The target is thioredoxin from Cyanophyceae.

Target sequence: MSTDTDIVTYVEESEFDVVLNGSEEKVVVVDFTATWCGPCRLVSPLMDQLAEEYKGRAKVVKVDVDSNKPIFKKYGLRSIPAVLIFKDGILAETIVGVSPYEDFSNAVQKLL

Starting minibinder sequence: SLKAAILAILQKIHNIIAYYYFYVLDPDDEEEEEAEEAANLSPEEREARKREALRMARFISRLYLAVANQ

This is the structural model for those sequences.
Amino acid sequence: MSTDTDIVTYVEESEFDVVLNGSEEKVVVVDFTATWCGPCRLVSPLMDQLAEEYKGRAKVVKVDVDSNKPIFKKYGLRSIPAVLIFKDGILAETIVGVSPYEDFSNAVQKLL
Amino acid sequence: SLKAAILAILQKIHNIIAYYYFYVLDPDDEEEEEAEEAANLSPEEREARKREALRMARFISRLYLAVANQ
């Protein structure tokens, strides 16, 4: 097992606006997570799958909420896992909790 | 089903702990001006409460995964 093969990268607060507004992909999926969050471990592989399916059309990143609390609070999030999907830098979809892959895939499709 | 009900309860407990950890024990500047000083807690007491909250969150997380992975 190796975390070095994860294709979804972590984004820090200082990079967040650039990722939302400066990415070539107009759709950006943000997975808010933490190492202590068990339910988040069920969502993480779905984010890997989403990144693979939509490579080149949507960008998928993670934010560690412990080290980036201002971002977590900015969007009024009260729990994790939470997946926020932005279109052209504007929040368009929010999926809270453990959800099936098709919920994420359908949300991205709707915004492409 | 019983499994789904247990997972829902564990997720709710997990959410309550996360809210307490992020908003009650670690308010940002705006929250401090308008929010309770919940904390009439000393910095040391606040940090101890944060550590306890994380221990509880990790325990609930282990239970969640054990039930989910049956």

All structures and effects described here come from computational prediction, and none has been confirmed by experiment.

## Round 1: S61I

Binder S61, on helix 3, hydrogen bonds to the backbone of target W36 and G38. Replacing it with isoleucine gives a large predicted loss, and the model no longer places the binder with confidence. Isoleucine has no hydroxyl to offer, and its branched side chain is probably too bulky this close to the target backbone.

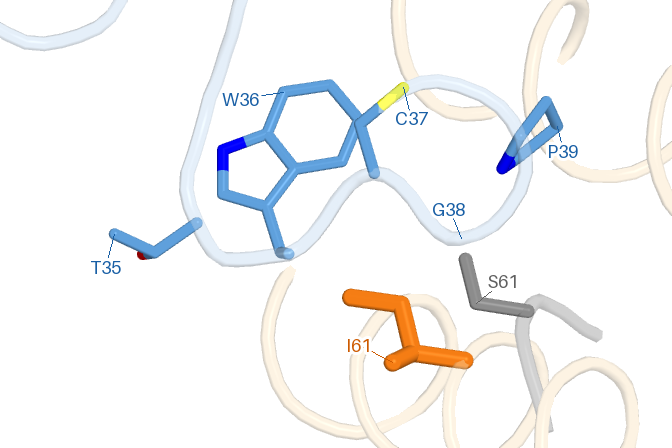
S61I beside target W36, C37 and G38, with the old side chain in gray, the new one in orange and target residues in blue. Throughout, dashed lines are the polar contacts of just the one model drawn; only those that persist from model to model count as bonds in the text.

## Round 2: Q11T, N15K, F22W

On helix 1, Q11 rests against target P39 and N15 against target S79. F22 lies among target W36, V65, K69 and F72, with a backbone hydrogen bond to K73. The combination is predicted to be very harmful, leaving no reliable arrangement of the chains. Tryptophan may overfill the space around F22, though either partner edit could share the blame.

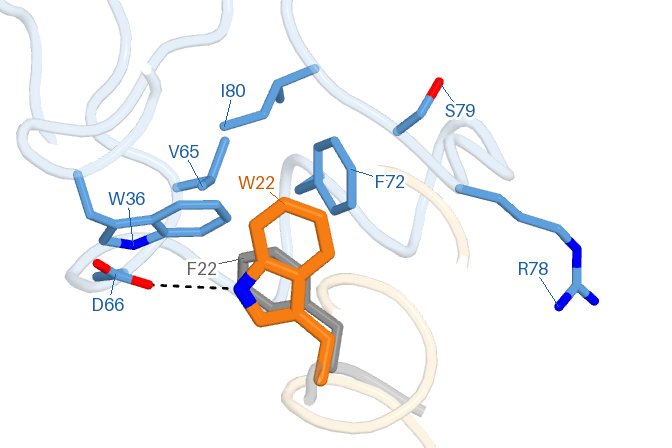
F22W with target W36, V65, D66 and F72.

## Round 3: Y19N, A57D, S61R

Y19 leans on target R78, A57 lies against target W36, and S61 bonds to the nearby target backbone. Changing them together is predicted to destabilize the complex severely, and the binder's position becomes uncertain. Two small side chains beside W36 become larger and charged, which plausibly hinders the approach of helix 3.

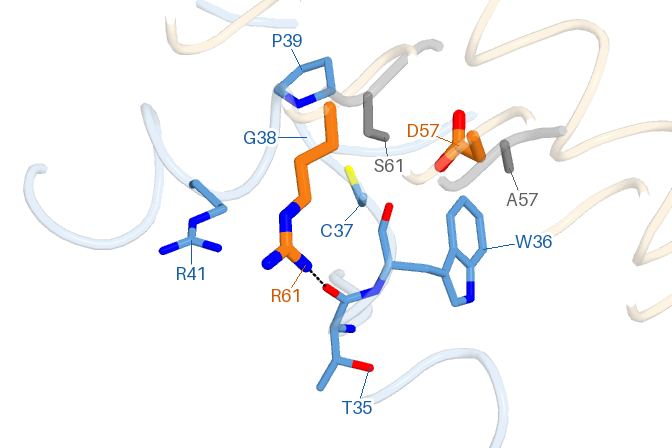
S61R and A57D near target W36, G38 and R41.

## Round 4: N15H, L54F, N69A

N15 touches target S79 and L54 touches target W36, while binder N69 has no consistent partner. The result is a large predicted loss, with no trustworthy model of the complex. The new rings at 15 and 54 may not fit where smaller residues sat, but their effects cannot be separated.

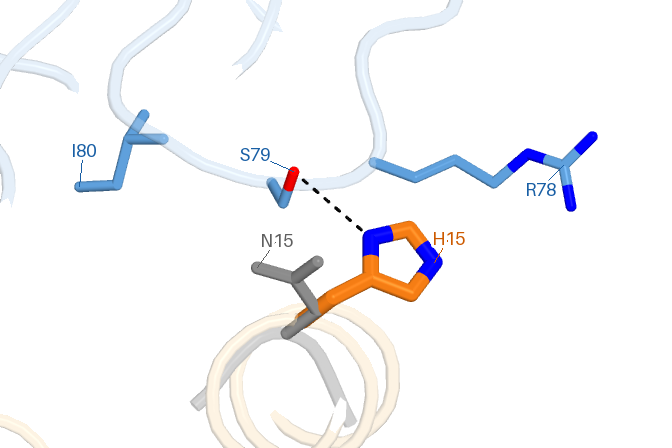
N15H with target R78, S79 and I80.

## Round 5: D28R, R58P, L65A

Loop residue D28 only grazes target K73. R58 lies against target W36, and L65 covers target G38, R41 and L42. This set is predicted to be strongly deleterious, and the docking becomes unreliable. Proline could disrupt helix 3, alanine gives up hydrophobic surface, and arginine brings positive charge toward a target lysine.

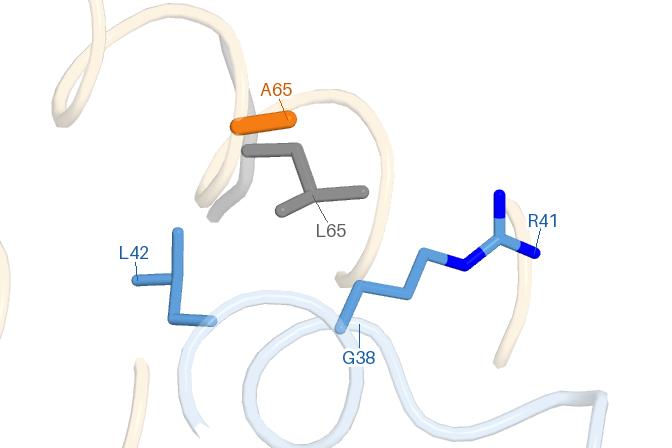
L65A opposite target G38, R41 and L42.

## Round 6: L54F, L65F, A68V

These edits enlarge helix 3 residues: L54 by target W36, L65 by target G38, R41 and L42, and A68 at the fringe of target L42. A large predicted loss follows, without a dependable placement. All three stay hydrophobic, so shape is the likelier problem: extra bulk may hold the helix off the target.

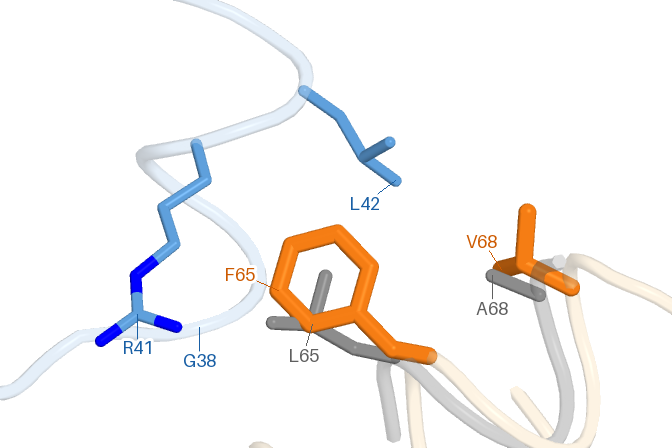
L65F and A68V facing target G38, R41 and L42.

## Round 7: H14R, L54T, R58E

H14 sits against target W36, C37 and P39, and both L54 and R58 also touch W36. The edits are predicted to be very harmful, and no convincing complex emerges. Much of the wrapping around that tryptophan changes at once, and the replacements probably cover its ring less well.

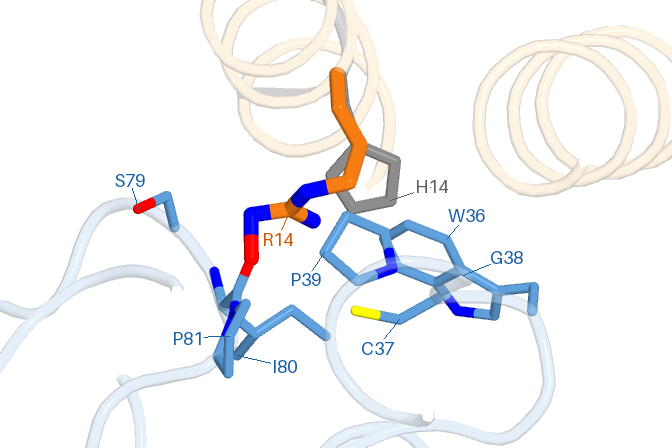
H14R beside target W36, C37 and P39.

## Round 8: A18L, A57G, R58K

A18, on helix 1, hardly reaches target W36 and R78, while A57 and R58 both contact W36. The change is predicted to be deleterious, though less so than the earlier ones.

L18 now meets target W36, S79 and I80, and K58 still touches W36, but G57 has no lasting contact. Elsewhere, H14 loses target P39, F22 loses target W36, and Y21 loses its hydrogen bond to target D66. Leucine may gain its contacts by displacing helix 1, although glycine could also loosen helix 3.

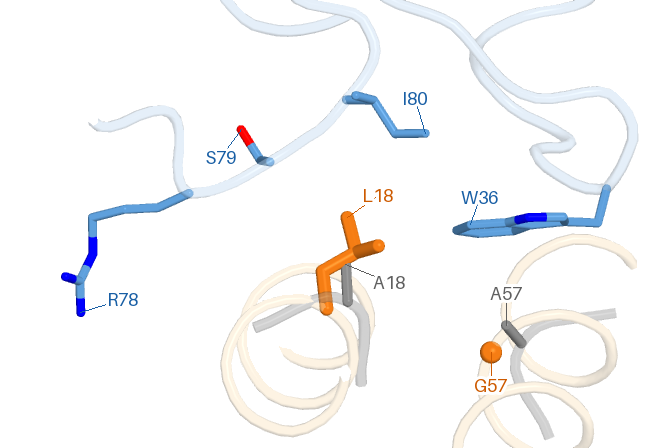
A18L and A57G around target W36, S79 and I80.

## Round 9: I16K, D26N, N40H

Loop residue D26 lies against target K69, forms a salt bridge with it, and makes a backbone hydrogen bond to target K73. Neither I16 nor N40 regularly touches the target. This set brings a predicted gain and becomes the best design so far.

N26 gives up the salt bridge but keeps the other interactions, and Y21 now nestles against target D66. K16 and H40 stay out of contact. The salt bridge appears dispensable, but the contacts do not clearly explain the gain or identify the responsible edit.

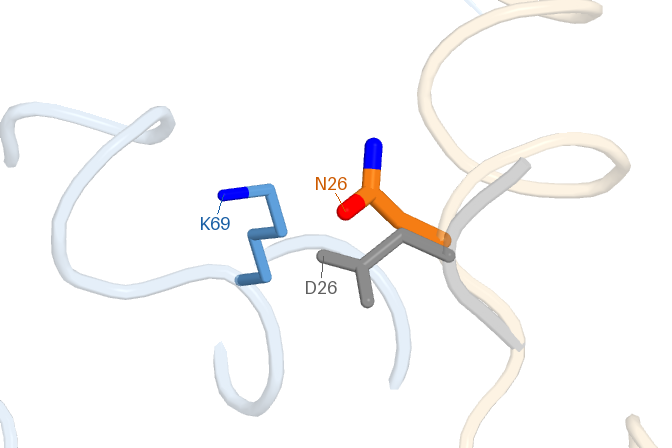
D26N next to target K69.

## Round 10: N15D, E31D, L63I

N15 touches target S79, E31 lies along target K73 and forms a salt bridge with it, and L63 has no stable target contact. Together the edits are predicted to be beneficial, and all three are carried forward.

D15 still touches S79, the shorter D31 keeps the salt bridge without the packing, and I63 remains off the interface. A negative charge at 15 may suit the neighborhood of target R78, but no such salt bridge appears, so the cause remains open.

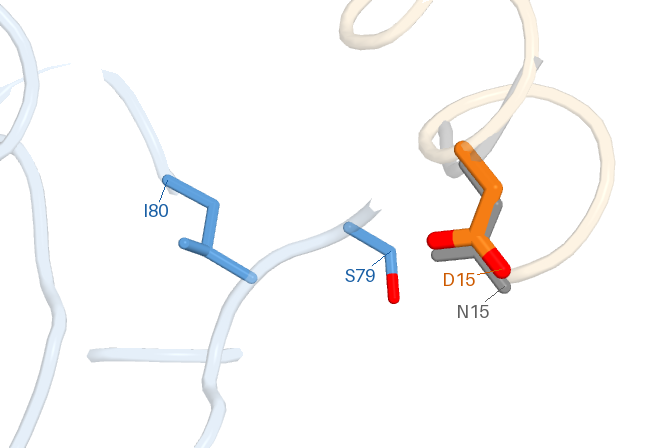
N15D beside target S79 and I80.

## Round 11: H14N, K16I, D31E

H14 contacts target W36, C37 and P39. The other edits restore starting residues at K16, which has no target partner, and D31, which pairs with target K73. The outcome is a large predicted loss.

N14 merely brushes P39. I16 makes no steady contact, E31 keeps the salt bridge, and D15 trades packing against target S79 for a hydrogen bond. Losing the histidine ring is the likeliest cause, though the reversions may contribute.

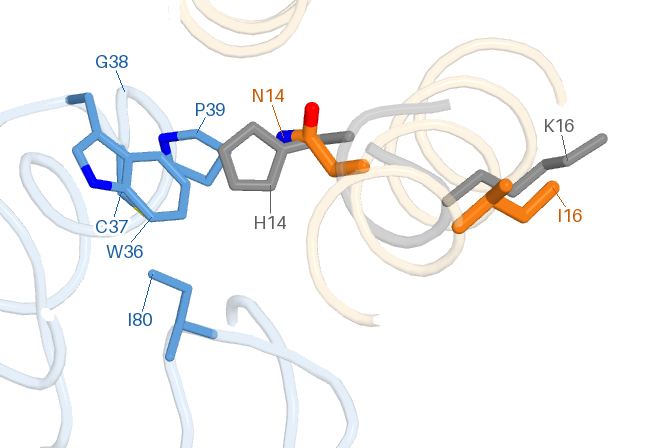
H14N near target W36, C37 and P39.

## Round 12: Y23S, R58I, L65Q

Y23 rests on target K73 and hydrogen bonds to the backbone of target L77. R58 contacts target W36, and L65 covers the patch around target L42. These edits are predicted to destabilize the complex greatly, leaving its geometry unresolved. Serine is probably too short to replace tyrosine, and glutamine puts a polar group on a largely nonpolar patch.

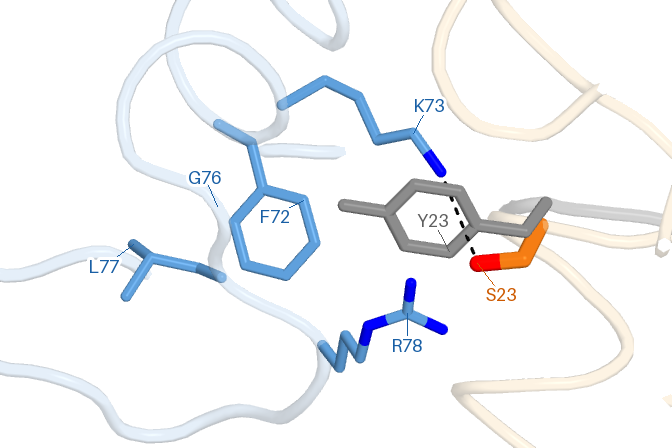
Y23S with target F72, K73 and L77.

## Round 13: Y23F, Y64E, L65M

Y23 again is the residue bonded to the backbone of target L77, while Y64 lies over target P39 and L42, with L65 alongside. The trio is predicted to be highly deleterious, with no credible docking. Phenylalanine lacks the bonding hydroxyl, and glutamate puts a charge against hydrophobic residues. Either could mask a harmless L65M.

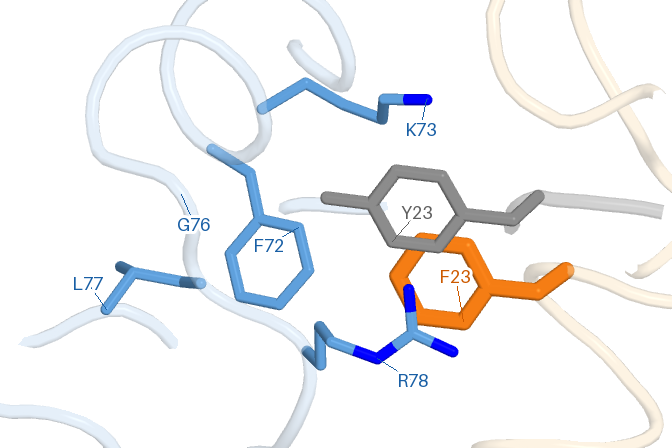
Y23F beside target K73, G76 and L77.

## Round 14: N26S, S61A, L65Q

N26 touches target K69 and K73, S61 bonds to the backbone of target W36 and G38, and L65 contacts target L42 and its neighbors. Here too there is a large predicted loss and no reliable placement. Alanine should fit at 61, which hints that the hydroxyl matters as well as size. However, L65Q was also part of the loss in round 12.

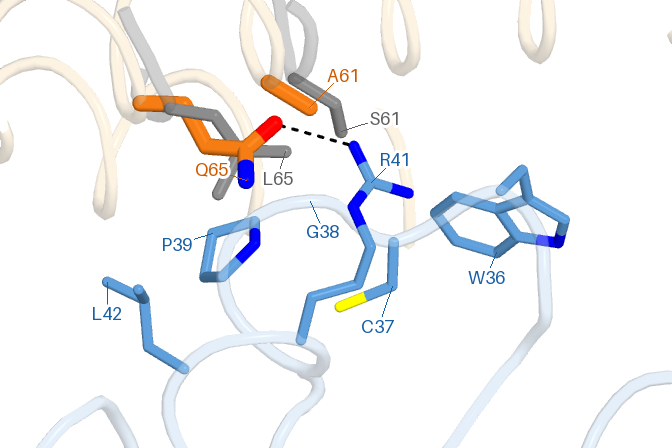
S61A and L65Q along target W36, G38, R41 and L42.

## Round 15: A18V

A18 makes only glancing contact with target W36 and R78. Changing it alone to valine is predicted to stabilize the complex, giving a new best design so far.

V18 fits against target W36 and F72. D15 gains a hydrogen bond to target S79, F22 reaches target D66 and Y64 reaches target V98, although H14 loses W36. Valine probably fills a small hydrophobic gap between the target's rings. The longer leucine of round 8 reached toward S79 and I80 instead, though it came with other edits.

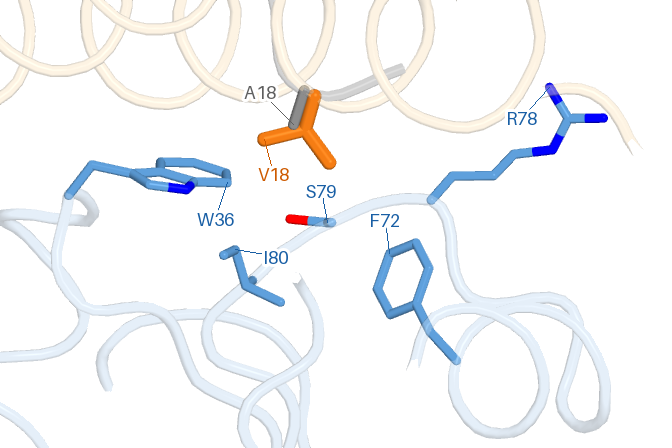
A18V with target W36 and F72.

## Round 16: Q11L, P27Y, L65S

In the best design so far, Q11 hydrogen bonds to the backbone of target I80, P27 skims target K73, and L65 covers target G38 and L42. The edits are predicted to be very harmful.

L11 touches P39 but cannot make the hydrogen bond, Y27 still only skims K73, and S65 retains just a faint contact with G38. V18 moves from target F72 to S79, and D15 loses its bond to S79. A new salt bridge from D28 to K73 does not compensate. Losing anchors on both helices probably lets the binder shift.

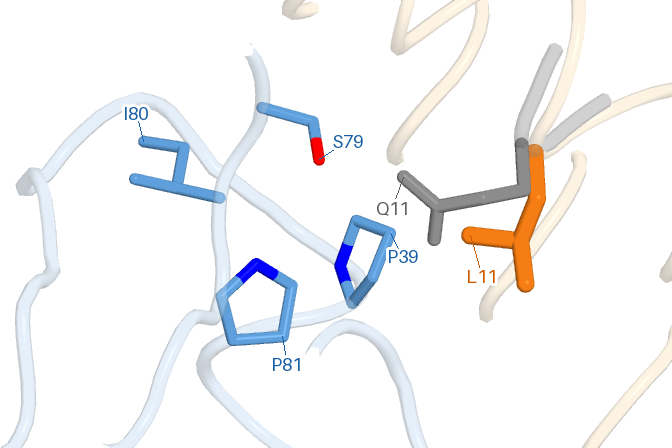
Q11L near target P39, S79 and I80.

## Round 17: Q11R, N26E, L65V

Q11 bonds to the backbone of target I80, N26 contacts target K69 and K73, and L65 lies on target G38 and L42. This combination produces a large predicted loss.

R11 loses the hydrogen bond and scarcely reaches target V96. E26 and V65 keep their predecessors' partners, but H14 loses target C37, and Y21 and F22 no longer pack against target D66. As in round 16, the missing glutamine is a reasonable suspect, though position 65 changes both times too.

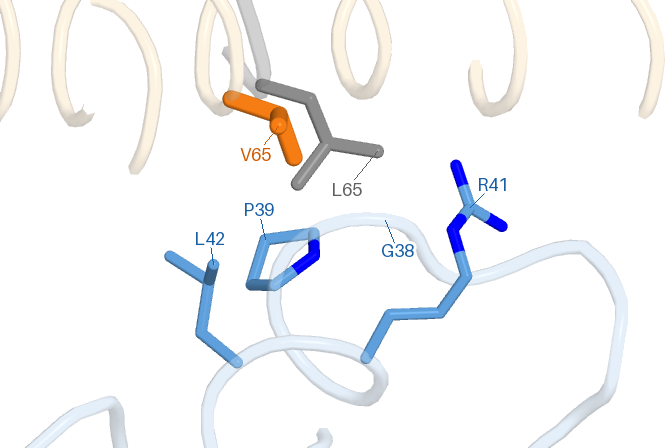
L65V facing target G38 and L42.

## The resulting design

The best design overall comes from round 15 and carries N15D, I16K, A18V, D26N, E31D, N40H and L63I. It shows a large predicted gain over the start, with a confidently modelled interface.

Final sequence: SLKAAILAILQKIHDKIVYYYFYVLNPDDEDEEEAEEAAHLSPEEREARKREALRMARFISRIYLAVANQ

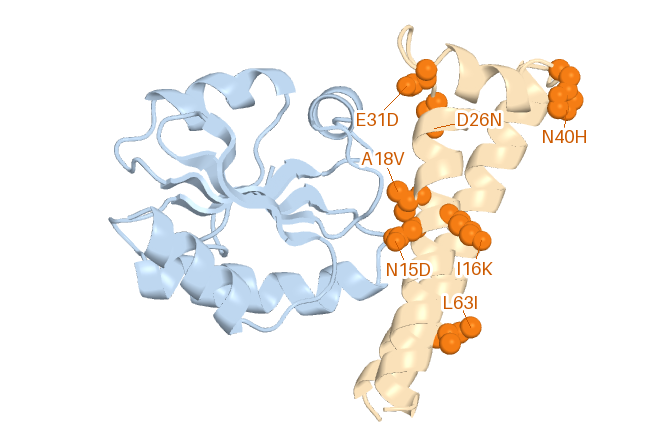
The final complex, with the target in pale blue, the binder in pale orange and side chains that differ from the start as orange spheres.

## What this target wants

The predictions favor close hydrophobic packing around target W36, supplied by binder V18, F22, L54, A57 and R58. Valine at 18 is the only improvement isolated by a single edit. Around target G38, P39 and L42, they favor keeping the rings of binder H14 and Y64 and the leucine at 65. Every replacement of L65 accompanies a predicted loss, though always with other edits.

They also favor polar side chains that reach the target backbone: Q11 to target I80, Y23 to target L77, and the small S61 to target W36 and G38. Around these, binder D15 bonds to target S79, Y21 bonds to target D66 and D31 pairs with target K73, while a neutral residue suffices at 26.

The changes to avoid, by these predictions, are extra bulk at 61, new charges against the nonpolar patches, and removal of groups that bond to the target backbone.